The target was an anti-sigma factor antagonist, or possibly one domain of it, from a family that helps regulate bacterial transcription. Its binding site lay across several helices and an adjoining loop, offering a mixture of nonpolar and charged side chains to a 72-residue minibinder.

Target sequence: MSFRVQREGPRVQLSGTVEHASAVAAREALVRALDGLSGEVVLELSGLESASSVSISVLLRVMAEADRRKLELRLESMPRRLFEMARVSGLDSILPIESLSG

Starting binder: SKEEAIEAIIKVLDAEGILVNNPSLKEYLEKKLSSPKMYESAKKAAGDPESAEAFAKVLFDEYEILEEEESN

The two are predicted to dock like this:
């Protein structure tokens, strides 16, 4: 697999590369990582290497599931190239972006 | 206008033959853009061809994720 999901309490880390072939698996892994959580959840993105439309699409699907579960999702350390993809798409104001990485 | 924003996004998807090959996509797009926040994003993106294309590709990729999940 080209991506990795790790969870420590209410913090979930997504790293590696999300492509069309792995998008469903990535979404499923992230949604499963929300199991048992309540309140605020942080999705940490500093290790995410892909800056593509499908990466943004996966984030949108995870945000929708977090909203359905009434979780407060926050995106931390979003890589700047991924943020620029979100901004060009007009989606930077919809995604709960807390901070950018370096 | 709302109709102009929707048309711009549909034009991008139609120009690539995507709508013909994905008959449920137009309905999905219309449902998605019924959200005020999503509509505002679409309207912002429709103001410029590069942004409209980028928005359309994100939406199509999201749609494909949902379709693929139903196939599995």

The target's His20, Ala23, Val24 and Arg27 lined one end of the site, the helical stretch from Ser53 to Arg61 formed the middle, and Val88 to Ile94 closed the other end. The binder met this surface with its third and fourth helices. Nothing here was measured: the structures were computed, and each change was judged by how a model rated the predicted interface.

The first step was p.Met38Phe, in the binder's third helix, where the methionine rested against the target's Leu91 and Ile94. The swap was predicted to be harmless but no help. The ring kept both neighbours and reached Leu60, while the binder's Lys44 lost its contact with Gly90 and its salt bridge to Asp92. Gain and loss may have cancelled, and Met38 stayed.

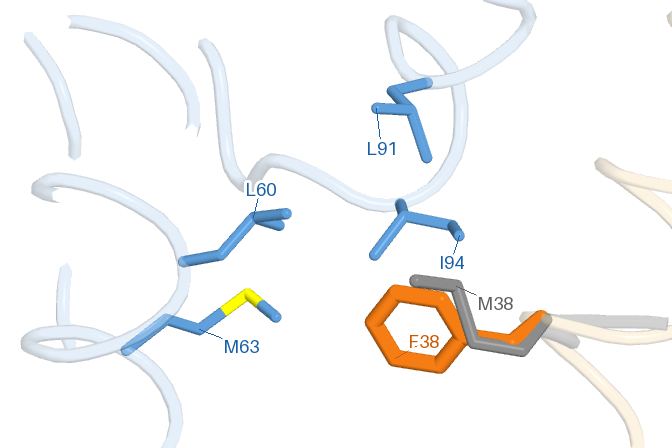
The p.Met38Phe swap near Leu60, Leu91 and Ile94, with the old side chain gray, the new one orange and target residues blue. In every panel, a dashed line is a polar contact in that particular model; the text follows the consensus of the predictions, so the two can differ.

Next came p.Leu66Phe in the fourth helix, replacing a leucine that lay against the target's Arg61. This design came out behind in the prediction and was dropped. Phenylalanine added contacts with Ala23, Val24 and Arg27, but the binder's Asp61 lost its hydrogen bonds to His20 and the Val54 backbone, and Glu64 and Ile65 took up His20 instead. Accommodating the ring probably shifted the helix at the expense of those polar contacts.

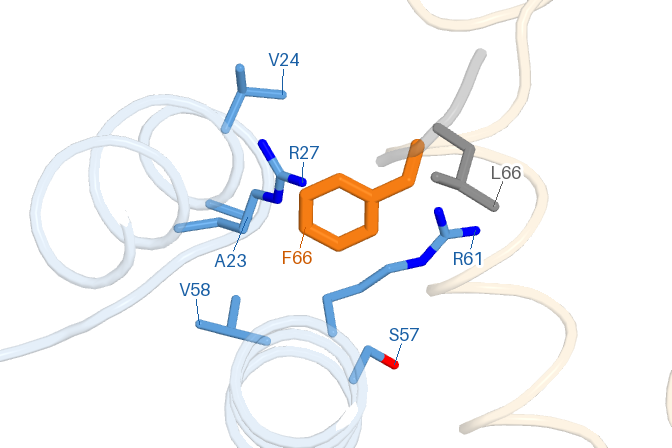
The p.Leu66Phe swap with the target's Ala23, Val24, Arg27 and Arg61.

The third step paired p.Lys43Glu with p.Ile65Met. Lys43, in the third helix, had no lasting contact with the target, while Ile65, in the fourth, touched Ala23, Ser57 and Val58. The modelled interface improved, making this the best design so far. Met65 kept those partners and extended to Val24, Arg27 and Arg61, and Glu43 stayed clear. The target's Arg61 also gained a salt bridge from Glu69 and no longer had the binder's like-charged Lys32 nearby, although Glu62 let go of Ser57 and Leu60. A flexible, unbranched chain plausibly fitted between the target helices better, but the swaps were not tested separately.

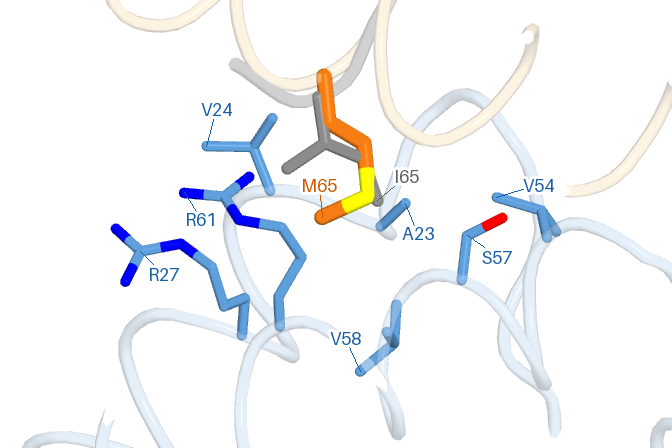
The p.Ile65Met swap among the target's Ala23, Val24, Arg27, Val58 and Arg61.

Then p.Val58Ile enlarged a fourth-helix valine that sat against the target's Ser53, Ile56, Ser57 and Leu91, with a backbone hydrogen bond to Ser57. Predicted affinity was lower, so valine was retained. Isoleucine preserved the hydrogen bond but no longer packed against Ser57, and the binder's Ala54 came away from Val88. The extra carbon apparently found nothing useful to fill.

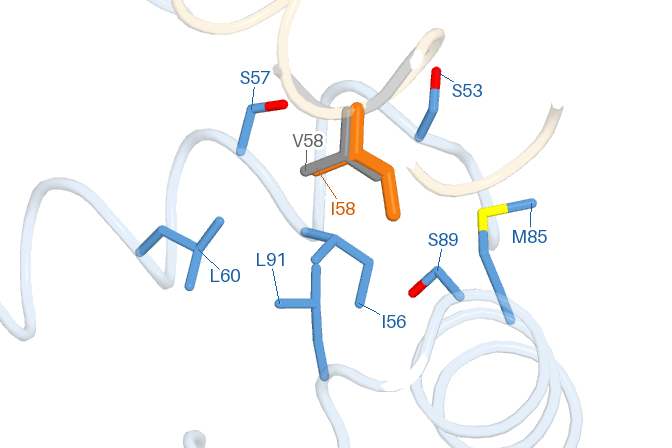
The p.Val58Ile swap with the target's Ser53, Ile56, Ser57 and Leu91.

The following step combined p.Ser41Ala and p.Glu62Met. Ser41, in the third helix, hydrogen-bonded to the backbone of the target's Gly90, and Glu62, in the fourth, leaned on Arg61. The pair came out ahead in the prediction and was carried forward. Ala41 now touched Leu91, and Met62 lay across Ser57, Leu60 and Arg61. Some contacts lapsed, including Phe55 with the target's Ser89 and Leu66 with Arg61. Both swaps put nonpolar side chains beside target leucines, which probably outweighed the lost hydrogen bond, though neither could be credited alone.

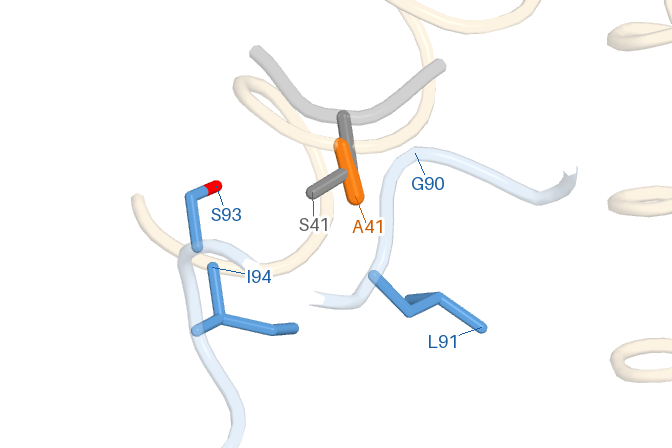
The p.Ser41Ala swap beside the target's Gly90, Leu91 and Ile94.

The swaps p.Ala41Leu and p.Phe55Asn then changed two binder residues that both contacted the target's Leu91. The result was expected to be a much weaker binder and was discarded. The model could not place it reliably, so there were no new contacts to read. Leucine may have crowded the target loop, or asparagine may have removed needed hydrophobic cover from Leu91, or both.

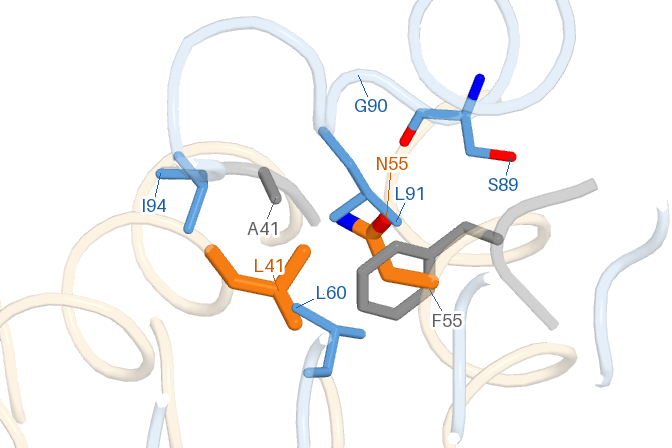
The p.Ala41Leu and p.Phe55Asn swaps near the target's Gly90, Leu91 and Ile94.

With p.Glu64Gln, the charge was removed from a fourth-helix residue that only grazed the target's His20. Predicted affinity was essentially unchanged, and the swap was not kept. Glutamine made the same glancing contact, suggesting that charge mattered little at this edge.

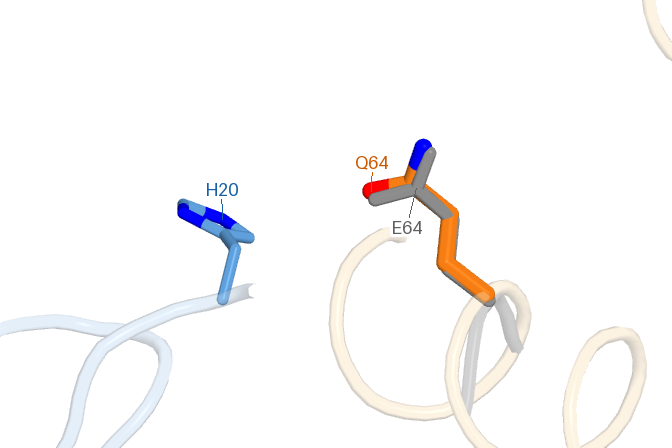
The p.Glu64Gln swap next to the target's His20.

The next step took p.Glu64Gln, again at the margin by His20, together with p.Lys32Gln, at a second-helix lysine that by now had no consistent target partner. The design drew level in the prediction and was passed over. Gln32 remained out of contact and Gln64 still brushed His20. With Lys32 already away from Arg61, there was presumably little repulsion left to relieve.

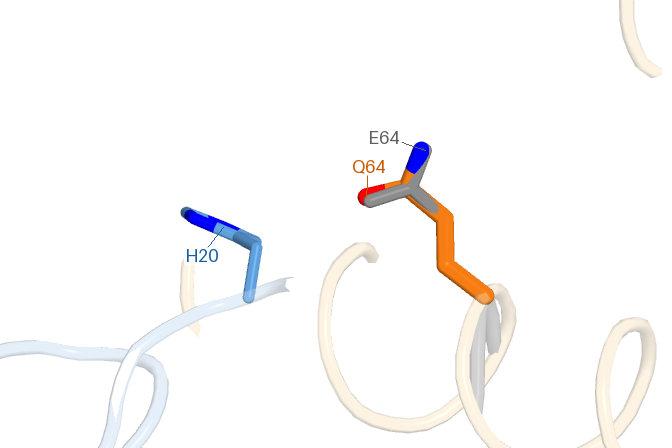
The p.Glu64Gln swap, shown from this pair, with the target's His20.

Binder position 66 was revisited with p.Leu66Glu, the leucine by then scarcely reaching the target's Arg61. The swap was predicted to be helpful and gave a new best design so far. Glu66 lay along Arg61 and formed a salt bridge with it. Since nothing else was changed, the gain belonged to this swap, probably because a carboxylate complemented the arginine as neither leucine nor phenylalanine could.

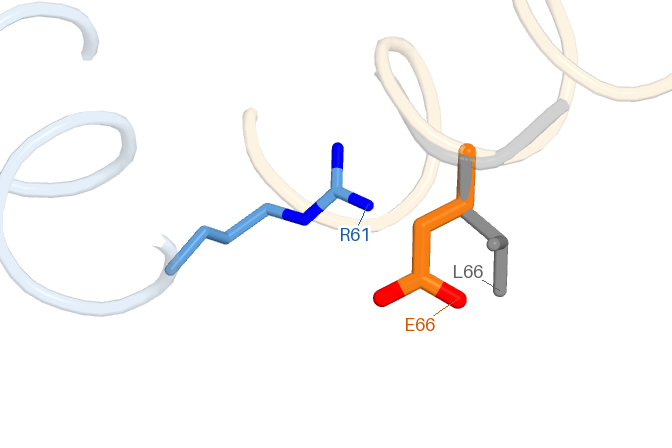
The p.Leu66Glu swap beside the target's Arg61.

Then came p.Met65Phe with p.Glu69Lys, both in the fourth helix. Met65 contacted the target's Ala23, Val24, Arg27, Val58 and Arg61, while Glu69 touched Val24 and formed salt bridges with both arginines. The modelled interface deteriorated sharply, and the pair was rejected. Phe65 moved toward His20 and Val54, leaving Val58 and the arginines, and Lys69 held no stable contact. The binder also lost the hydrogen bonds from Val58 to Ser57 and from Asp61 to His20, and Met62 left Arg61. A positive charge facing arginines and a rigid ring in place of a flexible chain were both plausible causes.

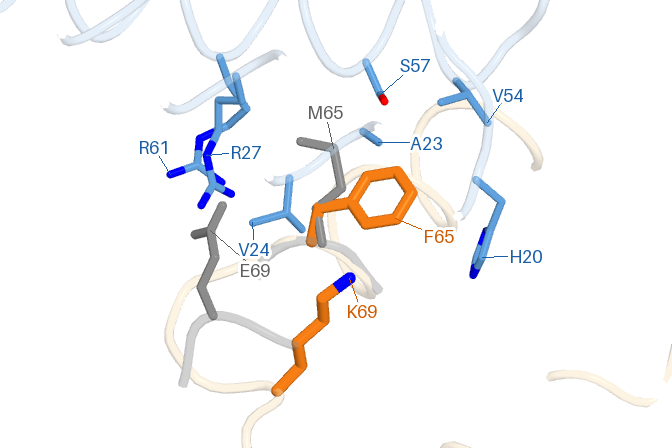
The p.Met65Phe and p.Glu69Lys swaps with the target's His20, Val24, Arg27 and Arg61.

Another step joined p.Val58Gln and p.Met62Ser in the middle of the interface, where the valine met the target's Ser53, Ile56, Ser57 and Leu91, and the methionine covered Ser57, Leu60 and Arg61. Predicted affinity fell far below that of the best design so far, which stood. No trustworthy bound arrangement emerged. Making both positions polar probably stripped out the hydrophobic centre, though the share of each swap was unknown.

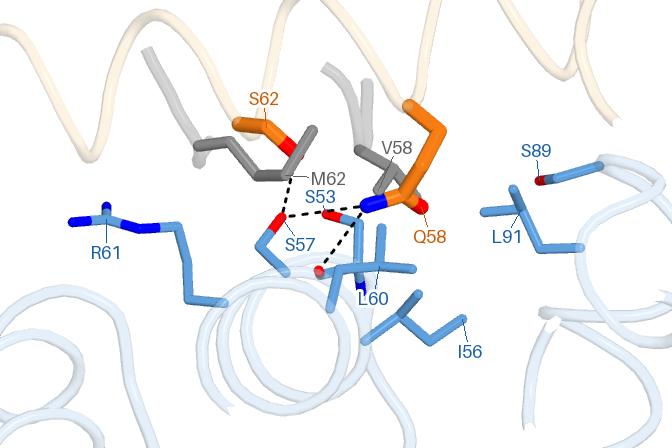
The p.Val58Gln and p.Met62Ser swaps facing the target's Ile56, Ser57, Leu60 and Leu91.

At the binder's N-terminus, p.Ser1Gly replaced a loop residue with no regular target contact. The prediction hardly moved, and serine stayed. Glycine made no contact either, as suited a position away from the site.

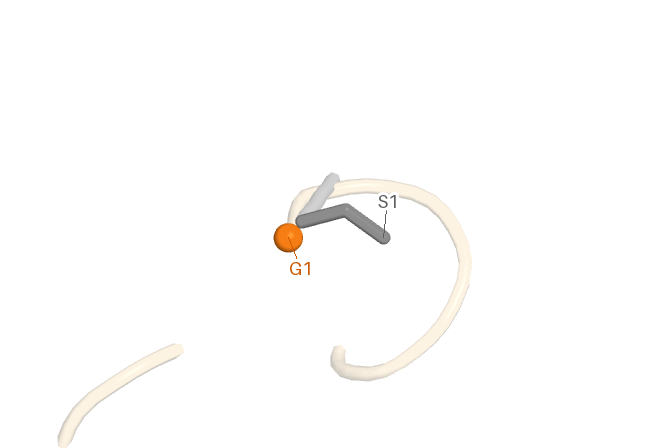
The p.Ser1Gly swap, with no target residue near enough to draw.

Back in the third helix, p.Ala41Tyr replaced the alanine that touched the target's Leu91. It was predicted to be very harmful and was not adopted. Tyrosine hydrogen-bonded to Ser93 and lay against Ser93 and Ile94, but it gave up Leu91, and the binder's Lys37 lost Ile94. Together with the earlier design carrying leucine here, this suggested that the position had room only for a small side chain, whatever new contacts a large one offered.

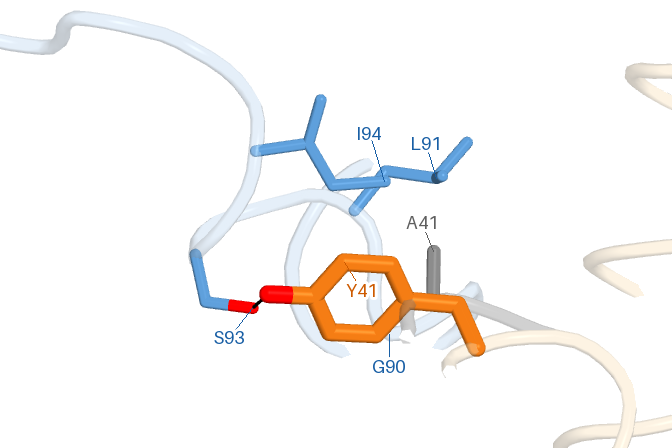
The p.Ala41Tyr swap against the target's Leu91, Ser93 and Ile94.

The next step coupled p.Tyr28Leu with p.Val58Ile. Tyr28, in the second helix, had no persistent contact with the target, while Val58 sat on Ser53, Ile56, Ser57 and Leu91. The design came out far behind in the prediction and was set aside. Leu28 made no contact and Ile58 kept the valine's partners, but Ala54 lost the target's Val88, and Glu66 lost Arg61, salt bridge included. The drop exceeded that seen earlier with isoleucine alone, hinting at an indirect role for Tyr28.

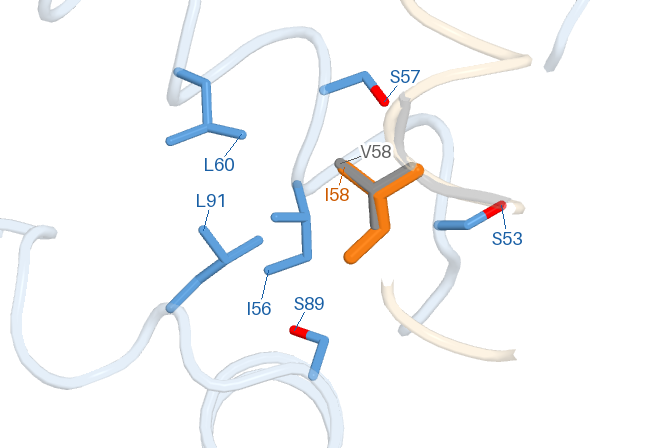
The p.Val58Ile swap, made alongside p.Tyr28Leu, with the target's Ile56, Ser57 and Leu91.

That same central valine was changed by p.Val58Ile again, now with p.Ser35Asp at a binder loop residue that did not engage the target. This pair was predicted to be neutral and was not retained. Asp35 stayed off the target and Ile58 reproduced the valine's contacts, so isoleucine appeared tolerable here.

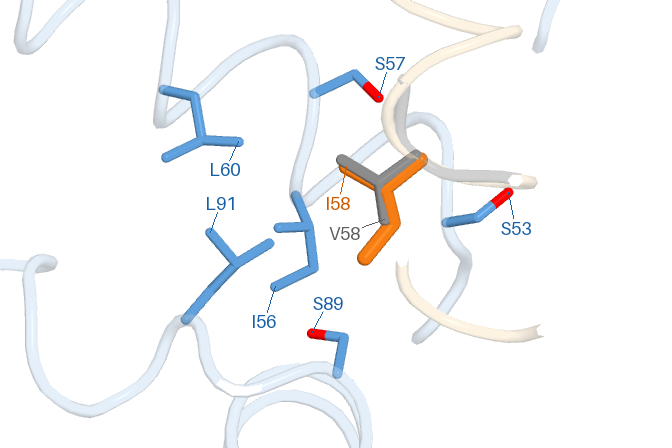
The p.Val58Ile swap, made alongside p.Ser35Asp, with the target's Ser53, Ile56 and Leu91.

Two fourth-helix swaps followed, p.Lys57Glu and p.Glu68Asn. Lys57 just skimmed the target's Ser53, and Glu68 rested on Val24. A weaker binder was expected from this combination, so neither was kept. Glu57 gained packing and a hydrogen bond with Ser53, whereas the shorter Asn68 almost lost touch with Val24. Reduced cover of Val24, or less negative charge near Arg27, may have been the cost, but the contacts did not settle which swap was responsible.

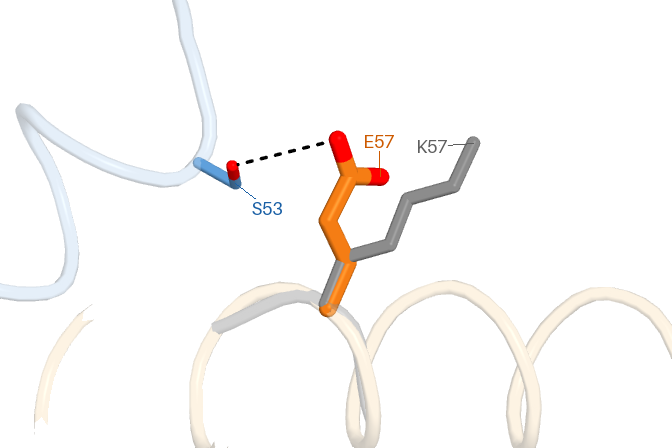
The p.Lys57Glu swap beside the target's Ser53.

Then p.Val58Ile was tried alone on the best design so far, where the valine still met Ser53, Ile56, Ser57 and Leu91. The modelled interface neither improved nor deteriorated appreciably, and valine remained. Isoleucine held the same contacts, and the binder's Asp61 regained packing against His20. The earlier penalty thus seemed to depend on the surrounding sequence, though the added bulk never brought an advantage.

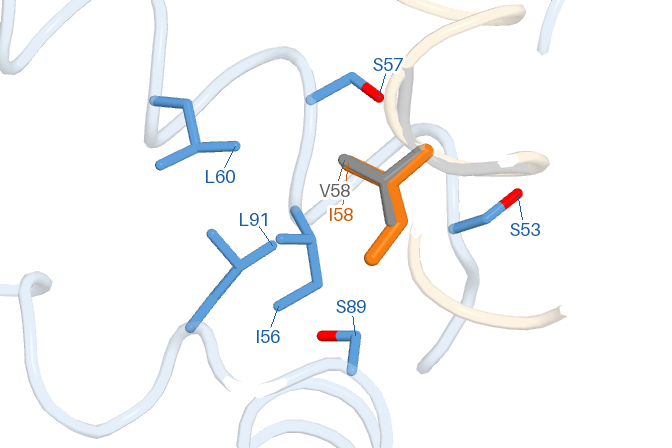
The p.Val58Ile swap on its own, among the target's Ser53, Ile56, Ser57 and Leu91.

A further step combined p.Tyr28Leu, at the tyrosine lying off the interface, with p.Glu64Gln, at the glutamate grazing the target's His20. Predicted affinity was much lower, and the design was dropped. Leu28 again had no target partner and Gln64 still skimmed His20, while Met38 gained contact with Leu91 and Glu66 stopped packing on Arg61. Those small shifts did not explain the fall. Because p.Glu64Gln alone had been neutral, p.Tyr28Leu was the likely cause, perhaps because the tyrosine helped hold the binder's own helices in position.

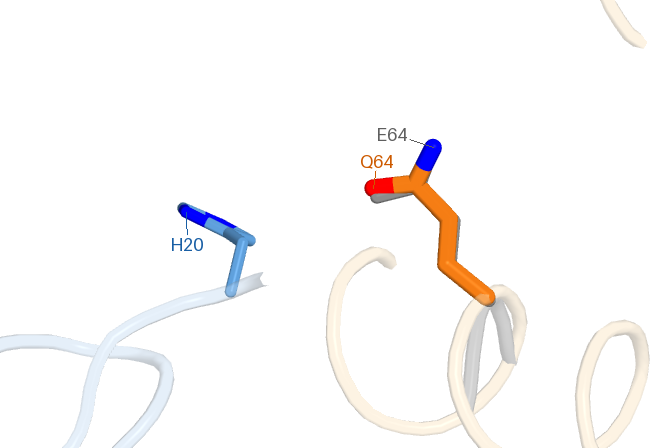
The p.Glu64Gln swap, made alongside p.Tyr28Leu, near the target's His20.

The best design overall was the one reached with p.Leu66Glu, which also carried p.Ser41Ala, p.Lys43Glu, p.Glu62Met and p.Ile65Met. It came out far ahead of the starting binder in the prediction, with a confidently modelled interface.

Final binder: SKEEAIEAIIKVLDAEGILVNNPSLKEYLEKKLSSPKMYEAAEKAAGDPESAEAFAKVLFDMYEMEEEEESN

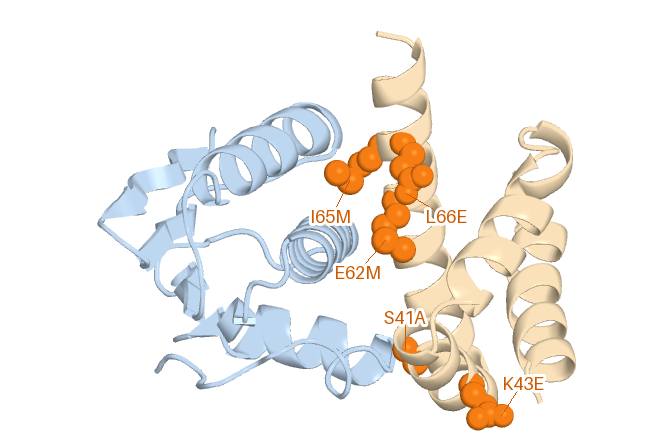
The whole final complex, with the target pale blue, the binder pale orange and the side chains that differ from the start as orange spheres.

The predictions favored a nonpolar centre with acidic residues at one end. On the binder, that meant a compact Val58 against the target's Ile56, Ser57 and Leu91, Phe55 and a small Ala41 on Leu91, and flexible methionines at 62 and 65 covering Leu60 and the surface around Ala23 and Val58. Glu66 and Glu69 answered the target's Arg61 and Arg27, and Glu68 covered Val24. Polar anchors, never changed directly, completed the interface: Asp61 to the target's His20, Ser53 and Val54 backbone, Ser51 to the Val88 backbone, Lys44 to Asp92, and Lys37 to Asp67.

The predictions disfavored bulk at binder position 41, a ring at 66, and the loss of Tyr28, even though it lay outside the interface. On the evidence of paired swaps only, they also argued against polar residues at 55, 58 and 62, a ring at 65 and a positive charge at 69. Extra contacts were not enough in themselves, and the favored side chains were those that matched the local size and charge while leaving the main anchors in place.